The target is the chloroplast translation initiation factor IF-1 from the conifer order Cupressales, a small protein that helps ribosomes begin protein synthesis. The site on it is a patch of β-strands and neighbouring loops, and the binder is a nanobody.

Target sequence: MSTKKNFVTVEGVVTIAYPNGMFLVHLDNDIDVLTVVSGKIRYRTIRVVPGDRVTVELPLYDLSKGRIIYRHPVKRNDDDDFISATDQY

Starting nanobody: QVQLQESGGGLVQPGGSLRLSCAASGFTLGDFVASWVRQAPGEGREWVSSIFPKGGPTYYADSVKGRFTIARDNVKNTLYLLMDSLKSDDTAVYYCARHDMFAMEESWGQGTQVTVSS

Predicted structure:
Amino acid sequence: MSTKKNFVTVEGVVTIAYPNGMFLVHLDNDIDVLTVVSGKIRYRTIRVVPGDRVTVELPLYDLSKGRIIYRHPVKRNDDDDFISATDQY
Amino acid sequence: QVQLQESGGGLVQPGGSLRLSCAASGFTLGDFVASWVRQAPGEGREWVSSIFPKGGPTYYADSVKGRFTIARDNVKNTLYLLMDSLKSDDTAVYYCARHDMFAMEESWGQGTQVTVSS
């Protein structure tokens, strides 16, 4: 059987971290979406905080179940030869 | 207040075409993800197609891909579903939906009946 799951991924910036483990993300396509972190992020104990740039996965068949699947490294914007330290776990 | 009203349904022969419309009021349709969802008798709701804001992409369920086209007219604040090559399996009530993914709220119209009789 060939059943295709329809997901899209969109990058955005975390704007609010809620005590219940949910995060508000402002996506690059100008949508605010309420998300949870993926199991991989939780397993690796990656902390997500406001200001983080993240990749969000959105299931098209249930747009209420968006989740953060990747936290991007912090970028430096003042020095072209400086690369932000990243916690590559 | 947010309102969605579908129209354009009817009785059509297999292989025929219909255009459904969804007039939106109380909000700007182009600022939200909008979808068509259908419900056949005795079944749950089935997602059909979605369009993302600001000229964003369109998506379709495999069962309708290549036959249906979702479109939005921002001047008329209206969502469309262009249905070609209709089959009896397409018989359903078709609903227009707006998704507020921040508030985790969905707004729905009353639906329009599409009947494909063989």

Every structure and binding effect described here is predicted by computation, not measured. Residues are numbered sequentially along each chain, without an antibody numbering scheme. Each step alters the best design so far, called the reference, and is compared with it.

The first step is F102A in CDR3, where the phenylalanine rests against the target's L24. The variant is expected to be a much stronger binder and becomes the reference. Alanine lies against target D32 instead, and the two residues form a backbone-to-backbone hydrogen bond. The rigid ring probably kept the loop from settling against this strand.

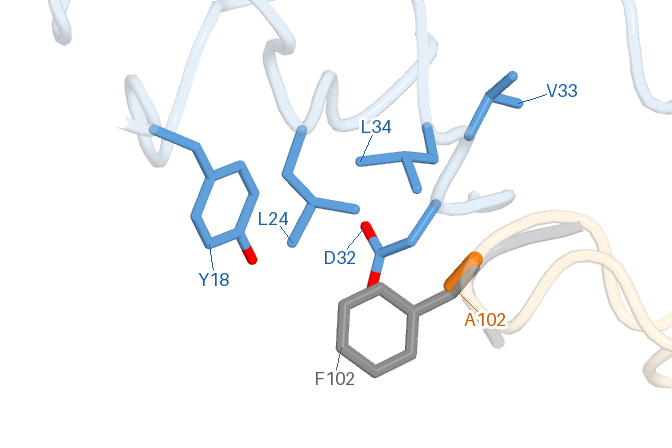
F102A beside target L24, D32 and V33, with the old side chain in gray, the new one in orange and target residues in blue. Throughout, dashed lines are the polar contacts of just the one model drawn; a bond that most other predictions lack is treated as absent in the text.

Next comes M104R, also in CDR3, replacing a methionine that touches target M22, L34 and S64. The substitution is predicted to be advantageous, and the reference now carries F102A/M104R. Arginine stays against target L34 and S64 and hydrogen-bonds to the backbone of both, as well as that of G66. The gain could come from these bonds, or simply from removing a greasy side chain from beside polar backbone.

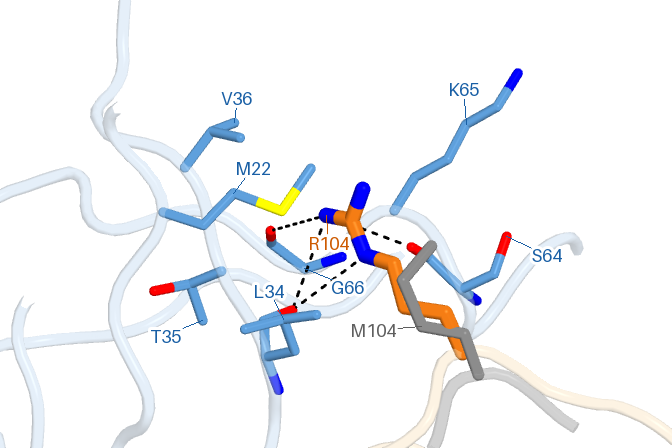
M104R with target M22, L34, S64 and G66.

A102V enlarges the alanine that touches target D32 and pairs with its backbone. This is expected to hurt, so alanine stays. Valine reaches target L24 and still touches D32, but the backbone hydrogen bond disappears. A side chain that branches so close to the main chain may make that pairing awkward.

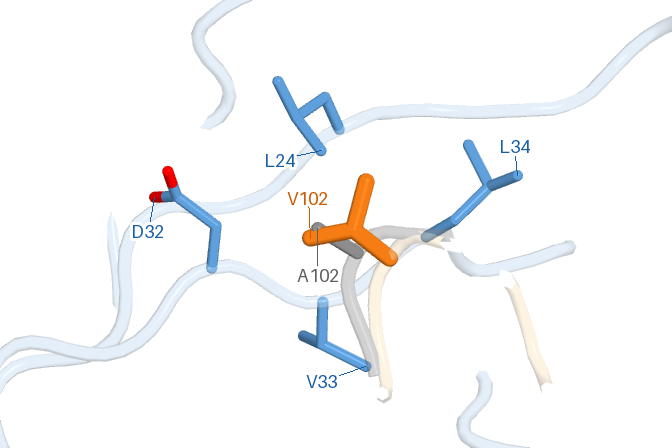
A102V with target L24, D32, V33 and L34.

In CDR2, F52V shrinks a phenylalanine that lies against target I31, L58 and L60. The change is predicted to destabilize the complex severely and is dropped. The variant cannot be placed reliably on the target, so its contacts are unknown. Valine is likely too short to cover the hydrophobic patch that the ring spans.

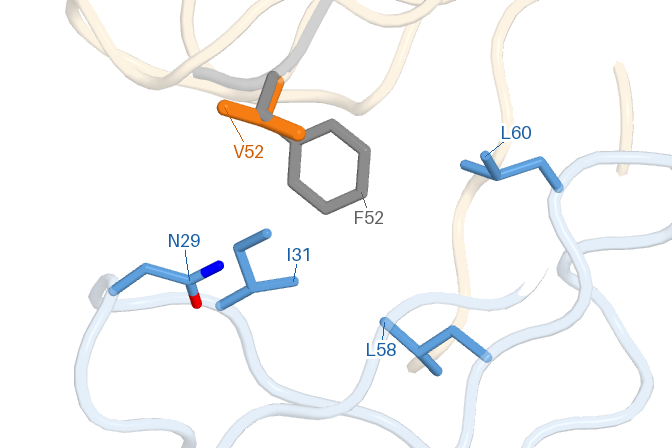
F52V laid onto the earlier design's pose, with target I31, L58 and L60.

S35Q lengthens a CDR1 serine that only grazes target L63. The result is inferior by the score, and serine is kept. Glutamine makes fuller contact with L63 and hydrogen-bonds to the backbone of target L60. These added contacts do not explain the loss, though fitting a longer polar group here may cost more than its bond repays.

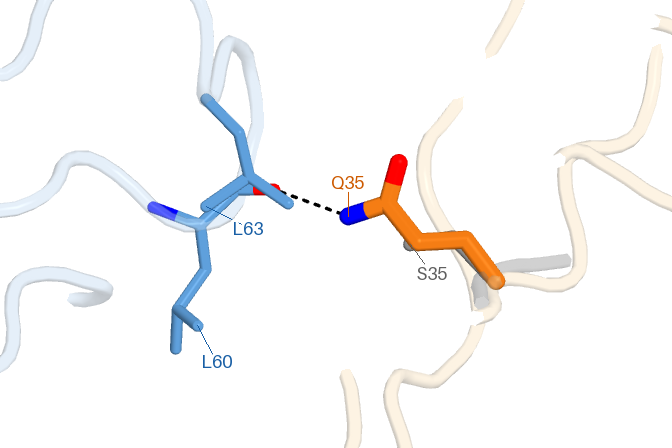
S35Q with target L60 and L63.

The following step combines Y59M/M101W/A102K. In the reference, Y59 of CDR2 touches target V8 and L60. M101 of CDR3 nestles among target V33, L58 and L63 and pairs with the backbone of L34, while its neighbour A102 pairs with target D32. The trio is predicted to be highly damaging, and none of it is retained. No dependable binding arrangement emerges. Tryptophan may be too bulky for the methionine's space, but the blame cannot be assigned to any one substitution.

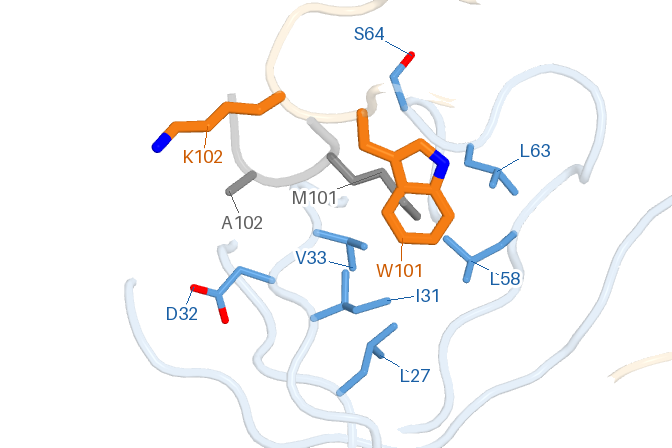
M101W and A102K with target D32, V33, L58 and L63.

R104G removes the side chain that hydrogen-bonds to the target backbone at L34, S64 and G66. It is predicted to be tolerated, with about the same standing as the reference, which keeps its arginine. Glycine hardly reaches target L34 and S64, while the binder's M101 picks up target I31. Since glycine does about as well as arginine, the earlier gain here probably owes more to losing methionine than to the new hydrogen bonds.

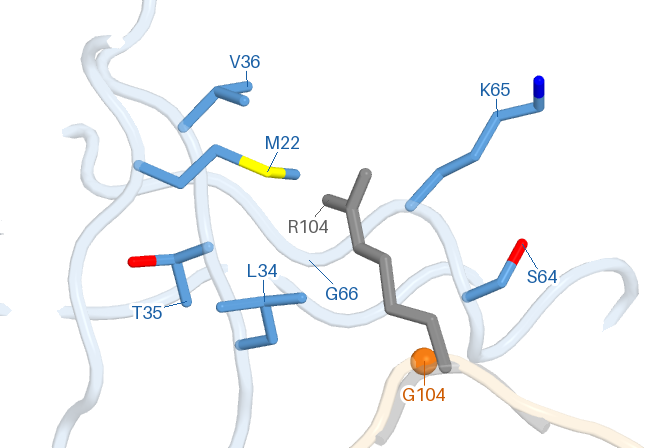
R104G with target L34, S64 and G66.

S35G/S50A/R104M changes two serines that lightly brush the target, S35 at L63 and S50 of CDR2 at L60, and swaps the backbone-binding arginine for the original methionine. This variant is expected to be a far weaker binder and is set aside. Its position on the target is too uncertain to read contacts from. Methionine at 104 plausibly contributes, given the earlier comparison, but the share of the serine substitutions is unknown.

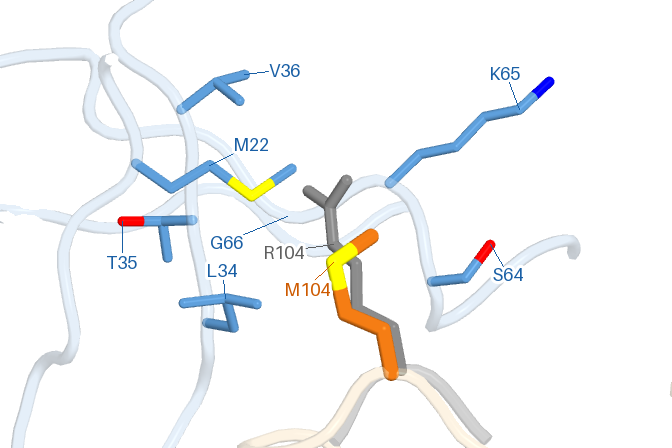
R104M with target M22, L34, S64 and G66.

M101V puts a short, branched residue in place of the methionine that sits among target V33, L58 and L63. It is far inferior by the score, and the reference stands. Valine preserves the backbone bond to target L34 and the contacts with V33 and L63, but no longer reaches L58. A salt bridge from the binder's D62 to target K5 also goes. Methionine's length seems to be needed to fill this hydrophobic space.

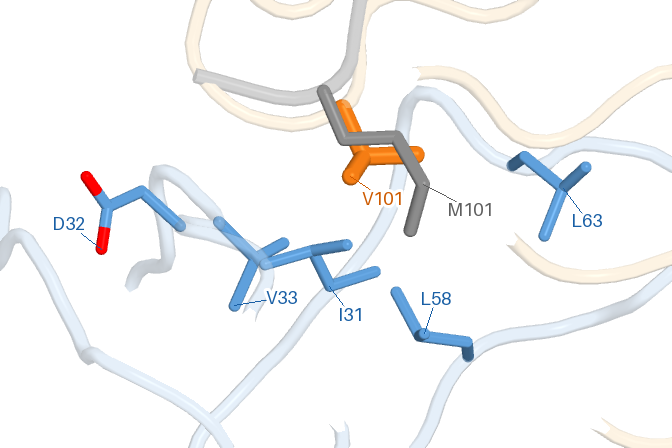
M101V with target V33, L58 and L63.

M101S exchanges the same methionine, with its hydrophobic contacts and its backbone bond to target L34, for a small polar residue. The substitution is expected to hurt badly and is not kept. The prediction yields no trustworthy placement of the nanobody. Serine presumably offers the target's nonpolar side chains even less than valine does.

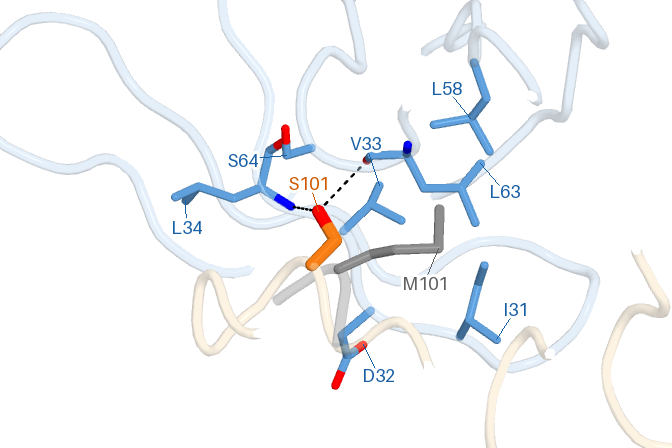
M101S with target V33, L34, L58 and L63.

Back in CDR1, S35R places a long, charged side chain where serine just skims target L63. This is predicted to destabilize the complex greatly, so serine remains. Arginine hydrogen-bonds to the backbone of target Y61, and the binder's E106 is no longer close to the like-charged target D62. Neither change accounts for the outcome. Taken with glutamine, the result suggests that position 35 has little room for a long polar residue.

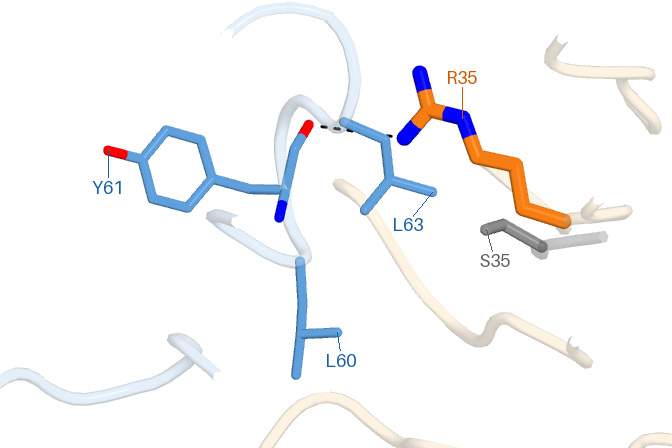
S35R with target L60, Y61 and L63.

P53Y replaces a CDR2 proline that leans on target I31. The variant is expected to be a much weaker binder and goes no further. Tyrosine still touches I31, but the neighbouring F52 loses its own contact with that residue, and the salt bridge between binder D62 and target K5 is lost. Proline may hold the loop in a shape that a large aromatic residue disturbs.

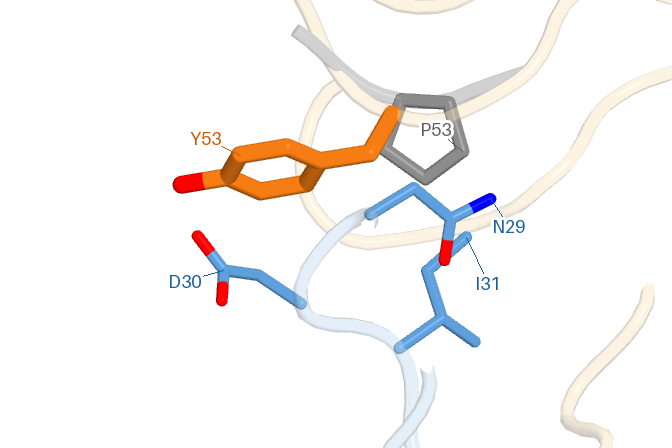
P53Y with target N29, D30 and I31.

E106Y changes a CDR3 glutamate whose negative charge sits near that of target D62. The substitution is predicted to be very damaging, and the reference is unchanged. Tyrosine hydrogen-bonds to target D62 and the backbone of L63 and lies against D62 and S64, while framework residue W47 loses touch with target N6. The local contacts look attractive and leave the result unexplained, although the ring's bulk might shift the nanobody's seating.

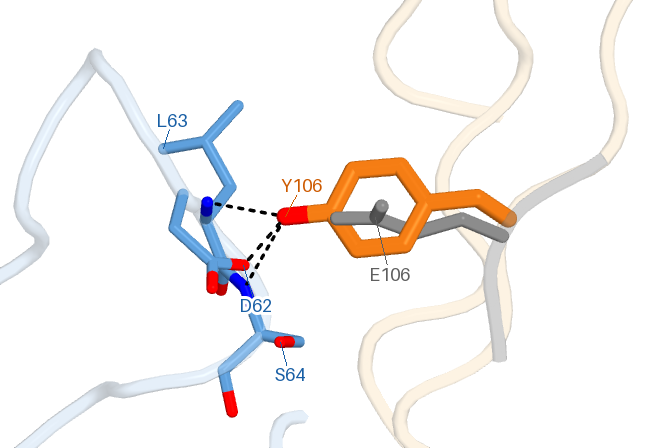
E106Y with target D62, L63 and S64.

Y59I/A102M/E106I alters the tyrosine lying on target V8 and L60, the alanine paired with target D32, and the glutamate near target D62. Together they are predicted to stabilize the complex, and all three join R104 in the new reference.

I59 makes only glancing contact with target M1, T3 and L60. M102 gives up the backbone bond but stretches across target L24, D32 and V33, and I106 rests against target D62 with no charge to repel it. Framework residues R45 and W47 gain backbone hydrogen bonds to target Y61, and F52 trades target I31 for M1, while the links to target N6 and K5 are lost. Relief of the repulsion may help, and flexible methionine may fit where phenylalanine and valine fit poorly, but no substitution can be credited alone.

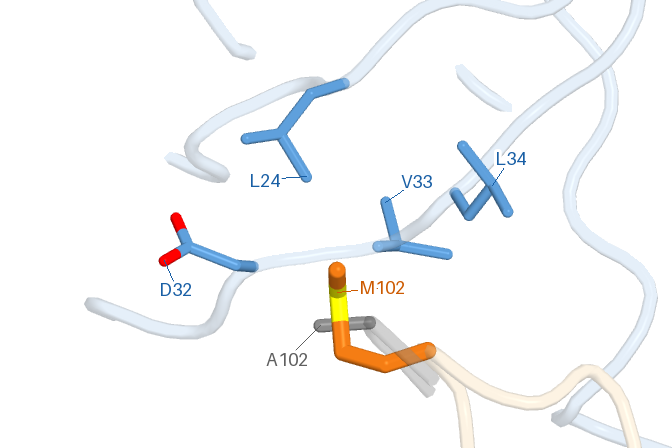
A102M with target L24, D32 and V33.

V33S/I59Y/I106T involves the binder's V33 in CDR1, which touches target L63, along with the loosely engaged I59 and the isoleucine against target D62. The combination is about level by the score and is not adopted. S33 still touches target L63, Y59 regains target V8 and L60, and T106 hydrogen-bonds to target D62 and S64. The framework bonds to target Y61 give way to bonds from W47 and S50 to the backbone of target L60. These gains and losses may roughly cancel.

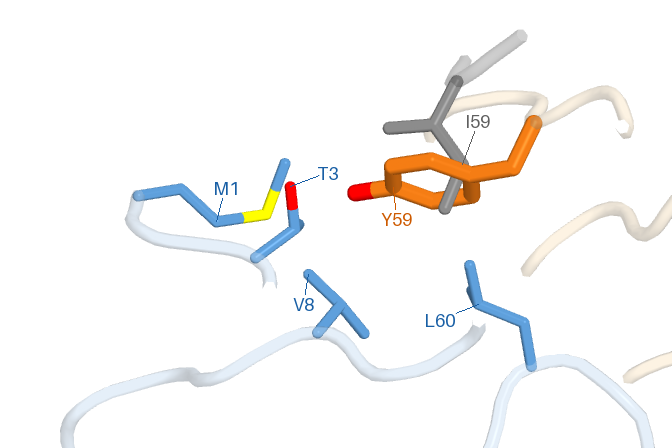
I59Y with target M1, T3, V8 and L60.

V33S/M102A/I106T again changes the binder residues on target L63 and D62, this time also trimming the methionine that spans target L24, D32 and V33. The set is predicted to be tolerated without clear benefit, so the reference holds. A102 restores the backbone bond to target D32, T106 bonds to target D62 and S64, and S33 only brushes target I31 and L63. Elsewhere F52 gains target I31 and L63, while W47 and H99 lose their hydrogen bonds to target Y61 and L63. Alanine and methionine appear to offer alternative ways of meeting the same strand, though the accompanying substitutions blur the comparison.

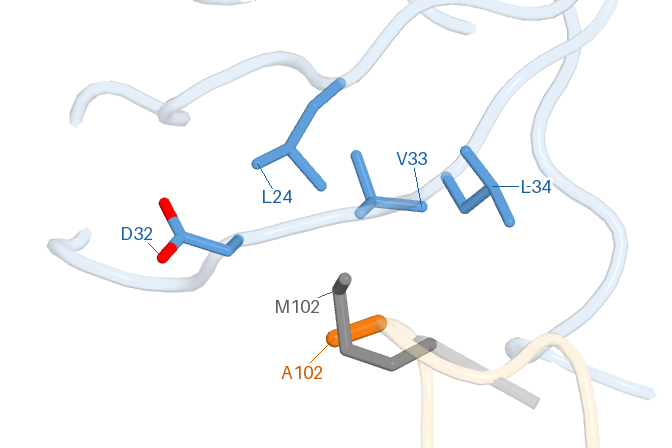
M102A with target L24, D32 and V33.

The best design overall is the one reached with Y59I/A102M/E106I, which differs from the start by Y59I/F102M/M104R/E106I. It is expected to be a much stronger binder than the starting nanobody, and its interface is modelled with confidence.

Final nanobody: QVQLQESGGGLVQPGGSLRLSCAASGFTLGDFVASWVRQAPGEGREWVSSIFPKGGPTIYADSVKGRFTIARDNVKNTLYLLMDSLKSDDTAVYYCARHDMMAREISWGQGTQVTVSS

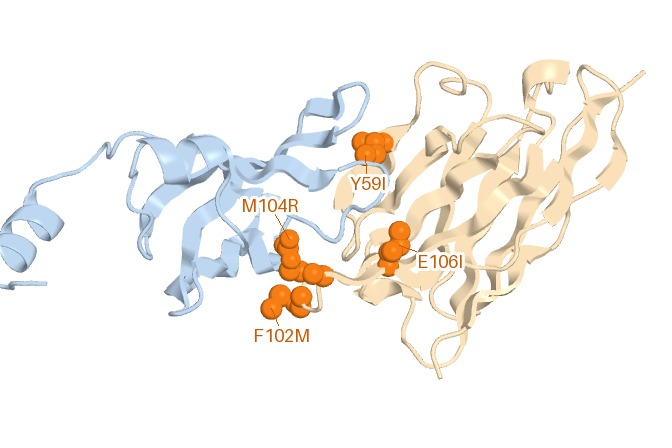
The whole final complex, with the target in pale blue, the binder in pale orange and the side chains that differ from the start as orange spheres.

Against this target, the predictions favor a hydrophobic centre bordered by backbone hydrogen bonds. The binder's M101 supplies a long, unbranched side chain to target V33, L58 and L63, F52 adds an aromatic ring beside L58, and P53 sits on target I31. Shrinking either of the first two, or replacing the proline with tyrosine, carries a large predicted cost. In the final model, framework residues R45 and W47 and CDR3 residue H99 also engage the target's loop from L60 to S64, though none of them is varied here.

Around that centre there is more choice. Binder position 102 does well with alanine or, in the combination tried, methionine, and less well with phenylalanine or valine. Position 104 favors arginine or glycine over methionine. The top-ranked designs have an uncharged, modestly sized isoleucine or threonine at 106, and accept isoleucine or tyrosine at 59 and valine or serine at 33. The predictions favor keeping serine at 35, avoiding glutamine or arginine there, and avoiding tyrosine at 106: each of those larger residues adds hydrogen bonding to the target, yet is expected to weaken binding.